# Shaping a minibinder against a HigA family antidote

The target is an addiction module HigA family antidote from Pseudomonadota, the antitoxin partner in a bacterial toxin-antitoxin system.

Target sequence, possibly a single domain of the protein: MTTPTNKLPPIHPGEFLREDMDELGLSARALAEAIDVPHNRIAAILRGERAITADTALRLARYFGTSAEVWMNLQQAYDLKKTELERGQEIRKAVKRNKDSFQSVVGR

The starting minibinder, 94 residues long: PSKVDEFVEAVLKETAEKENAWLDVLNSGDKKLARLKRIGFKQAVFDAIYANGQNIADFEGAIKKVLKGAKGKSPETVRKDYEKALREAAEAAQ

Here is the predicted structure of the unmutated complex.
Amino acid sequence: MTTPTNKLPPIHPGEFLREDMDELGLSARALAEAIDVPHNRIAAILRGERAITADTALRLARYFGTSAEVWMNLQQAYDLKKTELERGQEIRKAVKRNKDSFQSVVGR
Amino acid sequence: PSKVDEFVEAVLKETAEKENAWLDVLNSGDKKLARLKRIGFKQAVFDAIYANGQNIADFEGAIKKVLKGAKGKSPETVRKDYEKALREAAEAAQ
Repeated sequence: MTTPTNKLPPIHPGEFLREDMDELGLSARALAEAIDVPHNRIAAILRGERAITADTALRLARYFGTSAEVWMNLQQAYDLKKTELERGQEIRKAVKRNKDSFQSVVGR
Repeated sequence: PSKVDEFVEAVLKETAEKENAWLDVLNSGDKKLARLKRIGFKQAVFDAIYANGQNIADFEGAIKKVLKGAKGKSPETVRKDYEKALREAAEAAQ
């Protein structure tokens, strides 16, 4: 294995949203108006500068007729991956494993 | 059944409803509806891949190729392309 998958750069959910919008010919302004959010919210999400919140996820889900969970899962994956890359070693240094959690690791 | 087989089977089962909804309209001539259903299917596929413990980035290219190449193909061919893409990407990720 030449490149472990856990080292890939995080994919902001805005990249997925941009692809869907481009396919429908939908501008950031048009989407923002359709889901009743400020115009700059969509633009910032597309630039990777703003998270997709639960409120936005529910609005996107209603608009596309799909699940809010896809957006929350994409955001969660981005947040975890980004935080692991930036602060993972700091967290492991500051926070020690609970003693009981080691009981299931024997022999592996 | 291998772990790849189990993963592919789970994802196919979990995405079947959205897959059928898209394929029912794939060649219908209603291009806007087909695009909307394709988006729904794509979202379901990545949700299922994530839910089954795989890295979305390992599958993105393969799935997008299936979606972009589907126009003009029979639903049966697209289903085979989709399953093949899942299996090959999952095998490469191991």

The site on the target was largely helical. It included an acidic stretch (E15, E19, D20, E23), hydrophobic residues such as F16, F64, V70 and W71, a loop carrying T66 and S67, and the N-terminal segment. All structures and outcomes here were computed predictions, and none was measured. Each variant was built on the best design so far, called the incumbent, and compared with it. Mutations always refer to the binder.

## The acidic stretch and the nearby loop

The first variant, R38K/K64R, exchanged basic residues in binder helices 2 and 3. The starting design could not be placed reliably on the target, so the contacts of the old residues were unknown. Relative to the start, the pair seemed to favor complex formation in the model, and it became the incumbent. K38 formed a salt bridge with target E23, while R64 paired with target E15 and E19 and rested against F16. Positive charges suit this acidic surface, but both positions had been basic already, so side-chain shape may have mattered. Neither mutation could be credited alone.

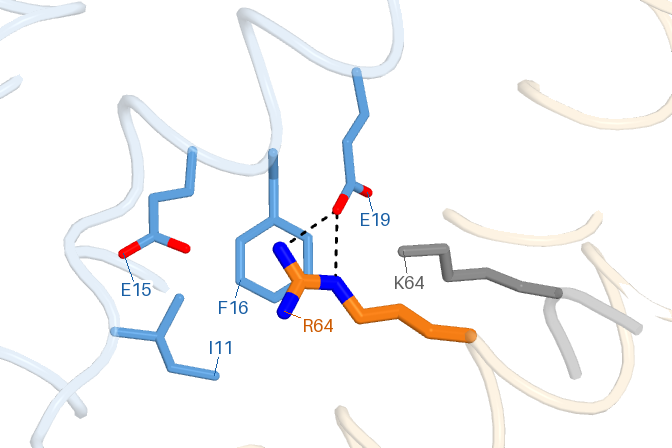
Binder mutation K64R, with the old side chain in gray, the new one in orange, and target I11, E15, F16 and E19 in blue. Here and below, any dashes link polar atoms that lie close in one sampled model; a bond that most other predictions lack is treated as absent in the text.

G40Q replaced a helix 2 glycine that only grazed target T66. It appeared to help predicted binding and was carried forward. The glutamine lay against T66 and hydrogen-bonded to the backbone of target F64. Contacts also shifted elsewhere: binder Q43 reached target W71, for example, while binder L36 left target L24. Glutamine probably offered both an extra attachment and a steadier helix than flexible glycine.

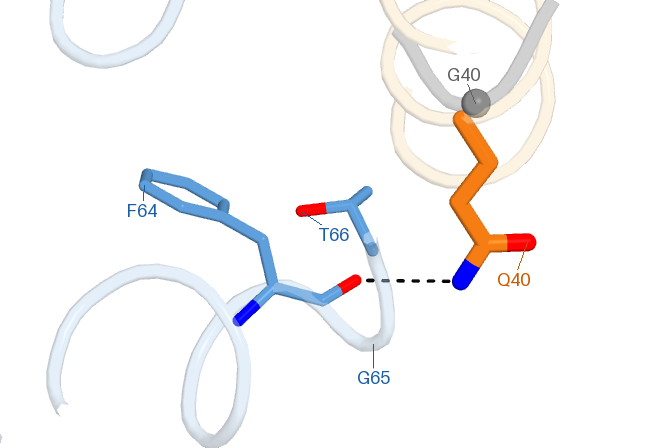
G40Q beside target F64, G65 and T66.

## Along the face of helix 2

Q43E altered a glutamine that hydrogen-bonded to target D20 and T66 and nestled against T66, V70 and W71. Predicted binding was reduced, tentatively, and the incumbent stayed. Glutamate kept the bond to T66 but lost W71 and brought a negative charge close to D20. Since the two side chains are similar in shape, repulsion was a likely cause.

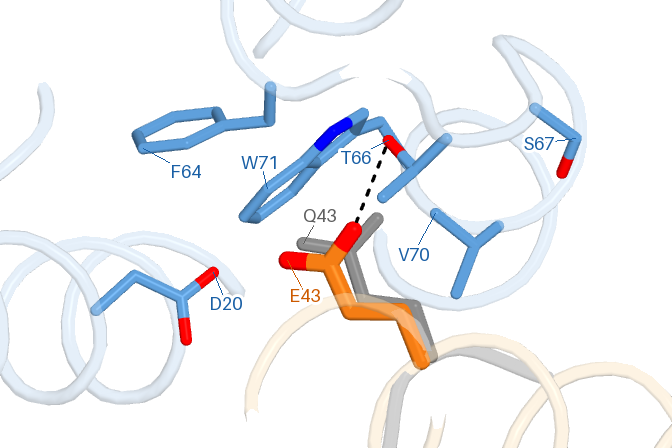
Q43E among target D20, T66, V70 and W71.

Farther along the helix, Y50D removed a tyrosine that leaned on target N73 and Q76 and hydrogen-bonded to the latter. The model suggested lower affinity than before, so tyrosine was retained. Aspartate made a hydrogen bond to N73, which apparently could not replace the ring's broad contact and the bond to Q76.

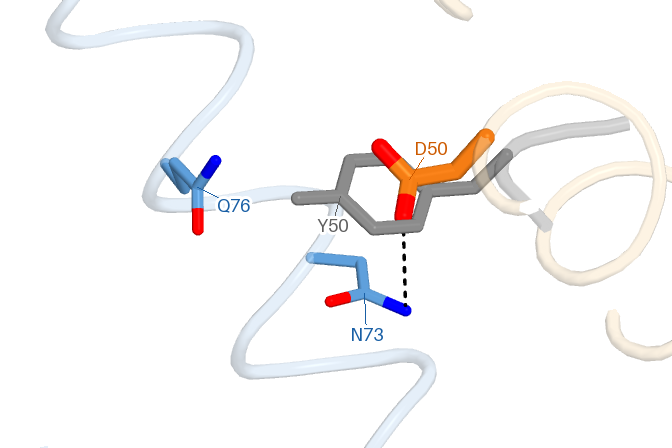
Y50D with target N73 and Q76.

Toward the other end of the helix, R35E reversed the charge of an arginine lying against target E23. Compared with the incumbent, it was predicted to disfavor complex formation and was set aside. The glutamate sat near the like charge of E23, and binder I39 lost its contact with that residue. The two acids probably repelled each other.

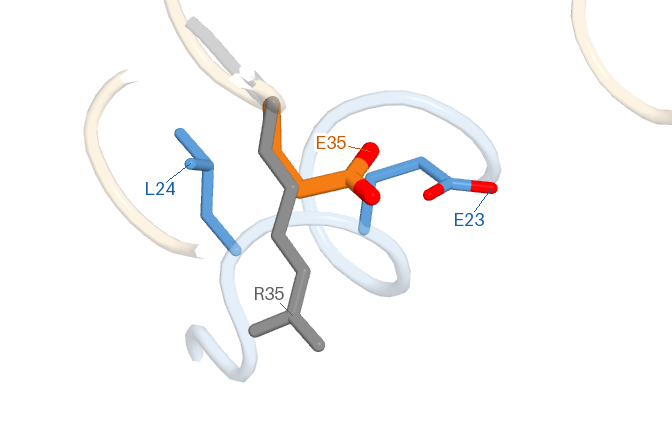
R35E near target E23 and L24.

## The binder's loop and its flanking helices

N55H changed a loop residue that just brushed target A77. It looked neutral for predicted binding and was not adopted. Histidine found no lasting partner on the target, consistent with a position that contributed little in this incumbent.

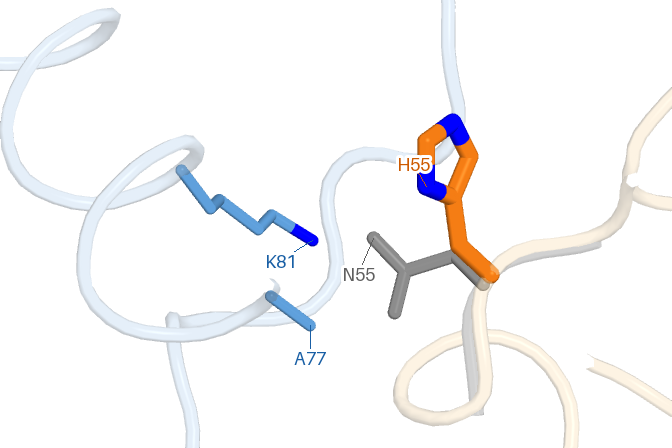
N55H with target A77 and K81.

In helix 2, D47W replaced an aspartate that hydrogen-bonded to target S67 and the backbone of V70, while also resting on V70. Modelled binding was tentatively weaker, and aspartate stayed. Tryptophan lay against target E69 and V70 but made neither hydrogen bond. Its bulk seemed a poor trade for well-placed polar contacts.

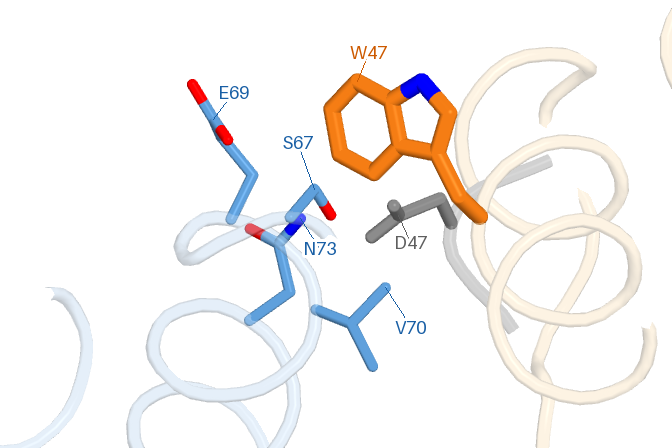
D47W alongside target S67, E69, V70 and N73.

K42F put an aromatic ring in place of a helix 2 lysine that formed salt bridges with target E19 and D20. The model suggested far lower affinity, and the variant was dropped. With no reliable arrangement of the complex, new contacts could not be assigned. The lysine had probably anchored the helix to the acidic stretch, which an uncharged ring could not do.

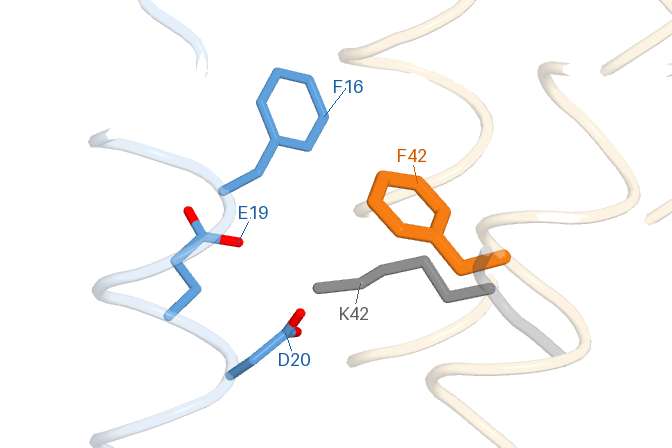
K42F with target F16, E19 and D20.

Q43I exchanged the glutamine touching target D20, T66, V70 and W71 for a hydrophobic residue. Against the incumbent, it was predicted to disfavor complex formation and was not kept. Isoleucine met target F16, T66 and V70, but gave up the hydrogen bonds and missed W71. Its branch close to the backbone may have fitted this space poorly.

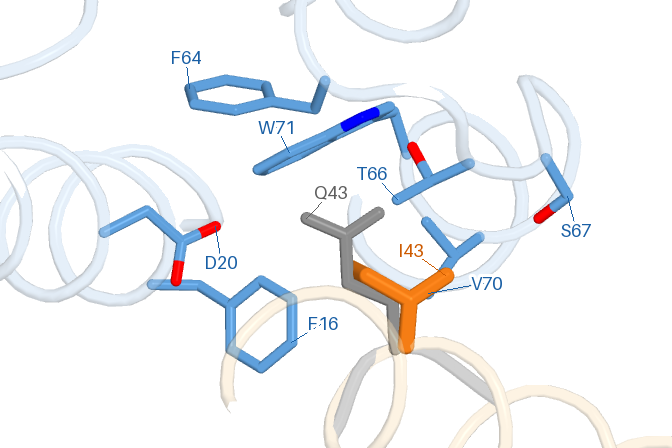
Q43I among target F16, D20, T66, V70 and W71.

In helix 3, A57S added a hydroxyl to an alanine in faint contact with target I11. It seemed to make little difference to computed binding, so alanine remained. Serine made no consistent target contact. Binder Q43 also slipped off target W71 without evident cost, a caution against reading too much into any one contact.

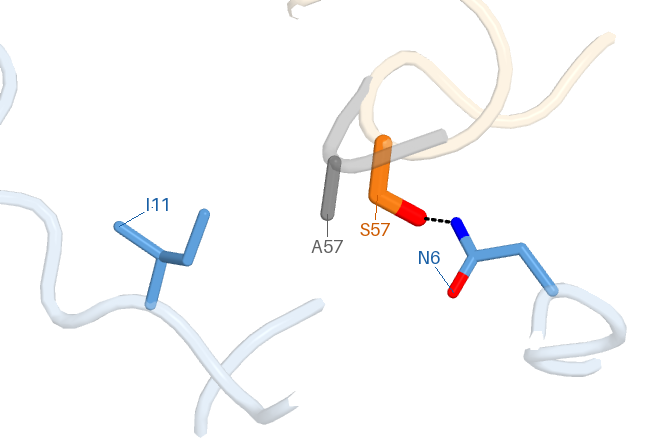
A57S near target N6 and I11.

## Around target V70 and W71

Q43R placed a positive charge where glutamine had bonded to target D20 and T66 and touched V70 and W71. Predicted binding was unchanged, tentatively, and the incumbent stood. Arginine formed a salt bridge with D20 and still lay against T66, V70 and W71, while binder I56 lost target F16. The new bridge may only have offset the lost contacts and the cost of confining a long, charged side chain.

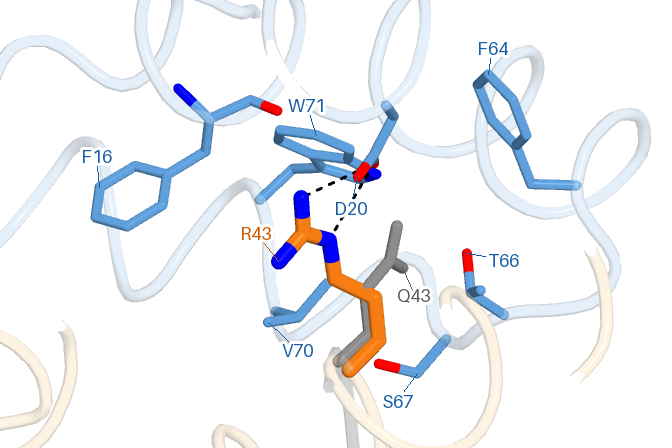
Q43R with target F16, D20, T66, V70 and W71.

Q43L substituted leucine for the same glutamine, with its two polar partners, target D20 and T66. The model suggested higher affinity than before, and this variant became the incumbent. Leucine made no side-chain hydrogen bonds but held on to target T66, V70 and W71. Burying a nonpolar group there was probably cheaper than stripping water from an amide. Unlike its isomer isoleucine, leucine reached W71, which pointed to shape as well as hydrophobicity.

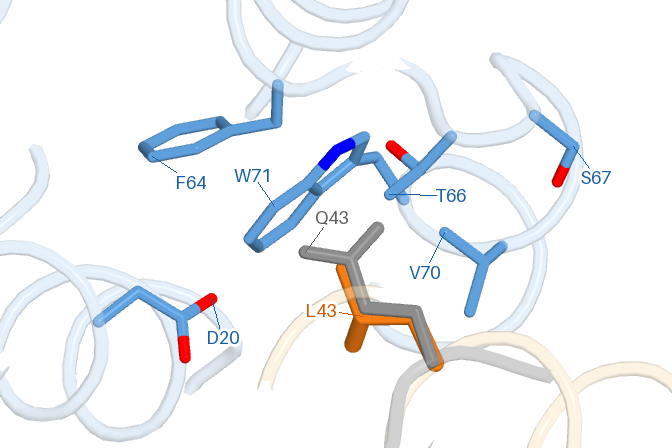
Q43L among target D20, T66, V70 and W71.

L43V shortened the leucine now seated against target T66, V70 and W71. Relative to the incumbent, it seemed to disfavor the modelled complex, and leucine was kept. Valine touched target F16, T66 and V70 but fell short of W71. It thus echoed isoleucine, suggesting that side chains branched at the beta carbon lacked the necessary reach.

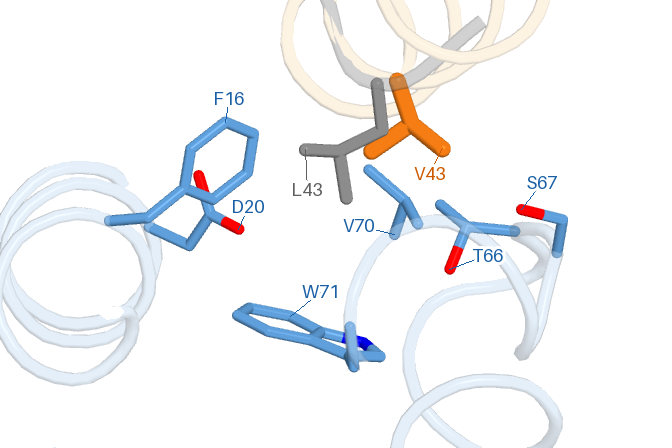
L43V beside target F16, T66, V70 and W71.

One helical turn away, D47P replaced the aspartate bonded to target S67 and the V70 backbone. It appeared to hurt predicted binding severely and was discarded. The binder could no longer be positioned with confidence. Like tryptophan, proline removed the carboxylate, but it also lacks a backbone amide hydrogen and may have distorted helix 2.

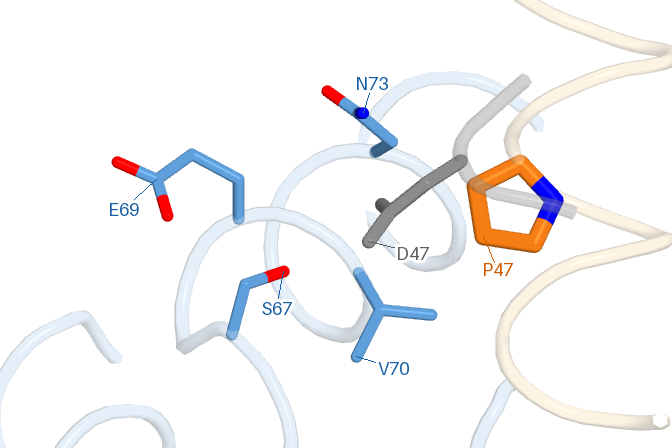
D47P with target S67, E69, V70 and N73.

## The edges of the interface

R35G removed the helix 2 side chain that rested on target E23. Predicted binding improved, tentatively, and glycine was carried forward. It only skimmed target E23 and L24, but other binder residues gained contacts: I39 met target F64, K42 hydrogen-bonded to the backbone of target F16, and F46 reached target L74. Meanwhile, binder I56 left L74, and binder Y50 lost its bond to target Q76. Shedding bulk without adding glutamate's negative charge may have let the helix settle more snugly.

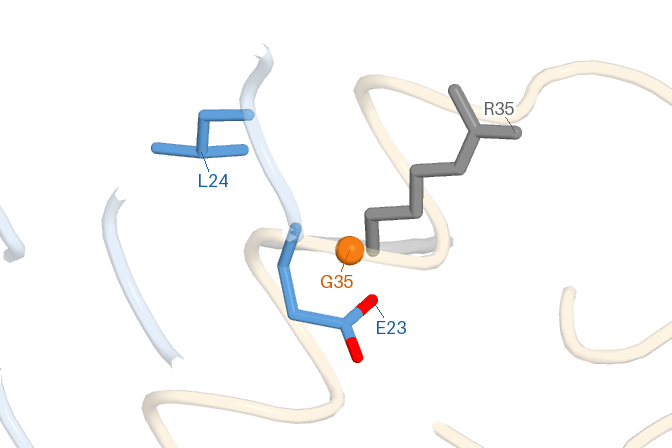
R35G near target E23 and L24.

G61D gave a side chain to a helix 3 position with no persistent target contact. The model suggested higher affinity, making this variant the incumbent. Aspartate lay against target L8, and binder N55 and D58 both gained contact with target P4. These contacts did not explain why an acid should suit the position, though replacing glycine may have steadied the helix beside the target's N-terminal segment.

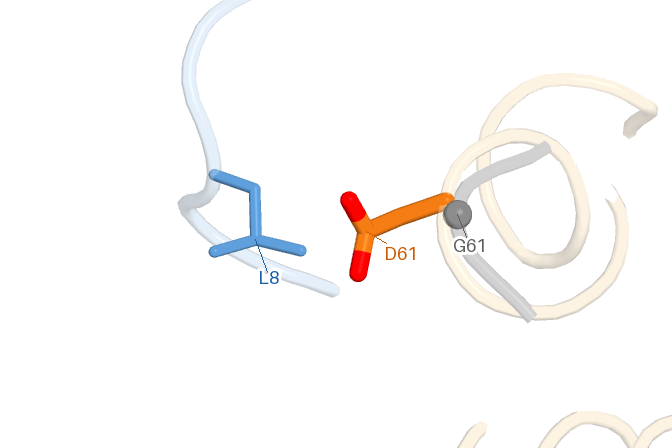
G61D beside target L8.

## What this target wants from a binder

The best design overall carried R35G/R38K/G40Q/Q43L/G61D/K64R. It ranked far above the start in predicted binding, and its interface was modelled with confidence.

Its sequence: PSKVDEFVEAVLKETAEKENAWLDVLNSGDKKLAGLKKIQFKLAVFDAIYANGQNIADFEDAIRKVLKGAKGKSPETVRKDYEKALREAAEAAQ

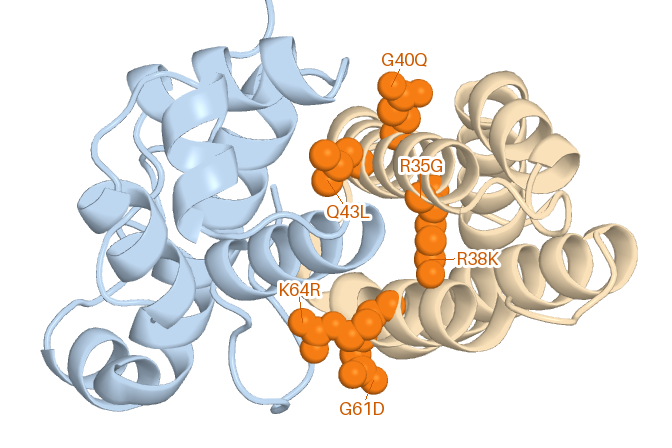
The whole final complex, with the target in pale blue, the binder in pale orange, and side chains that differ from the start as orange spheres.

The predictions favored basic binder residues facing the acidic stretch. K42, paired with target D20, had the clearest individual support. K38 at target E23 and R64 at target E15 and E19 were supported only as a pair. At binder position 43, the preference was for leucine, a nonpolar side chain able to reach target W71, flanked by hydrophobic contacts from binder I39 and F46.

Around that center, the predictions favored hydrogen bonds from binder Q40 to the target's F64 backbone and from binder D47 to target S67, along with a tyrosine at position 50 lying against target N73. At the edges, they preferred glycine at binder position 35 but aspartate over glycine at 61, while the mutations tried at 55 and 57 made little difference.

They disfavored acids at binder positions 35 and 43, beta-branched residues at 43, tryptophan at 47 and aspartate at 50. The largest predicted losses came from trading the charge of K42 for an aromatic ring and from placing proline at 47, within the main binding helix.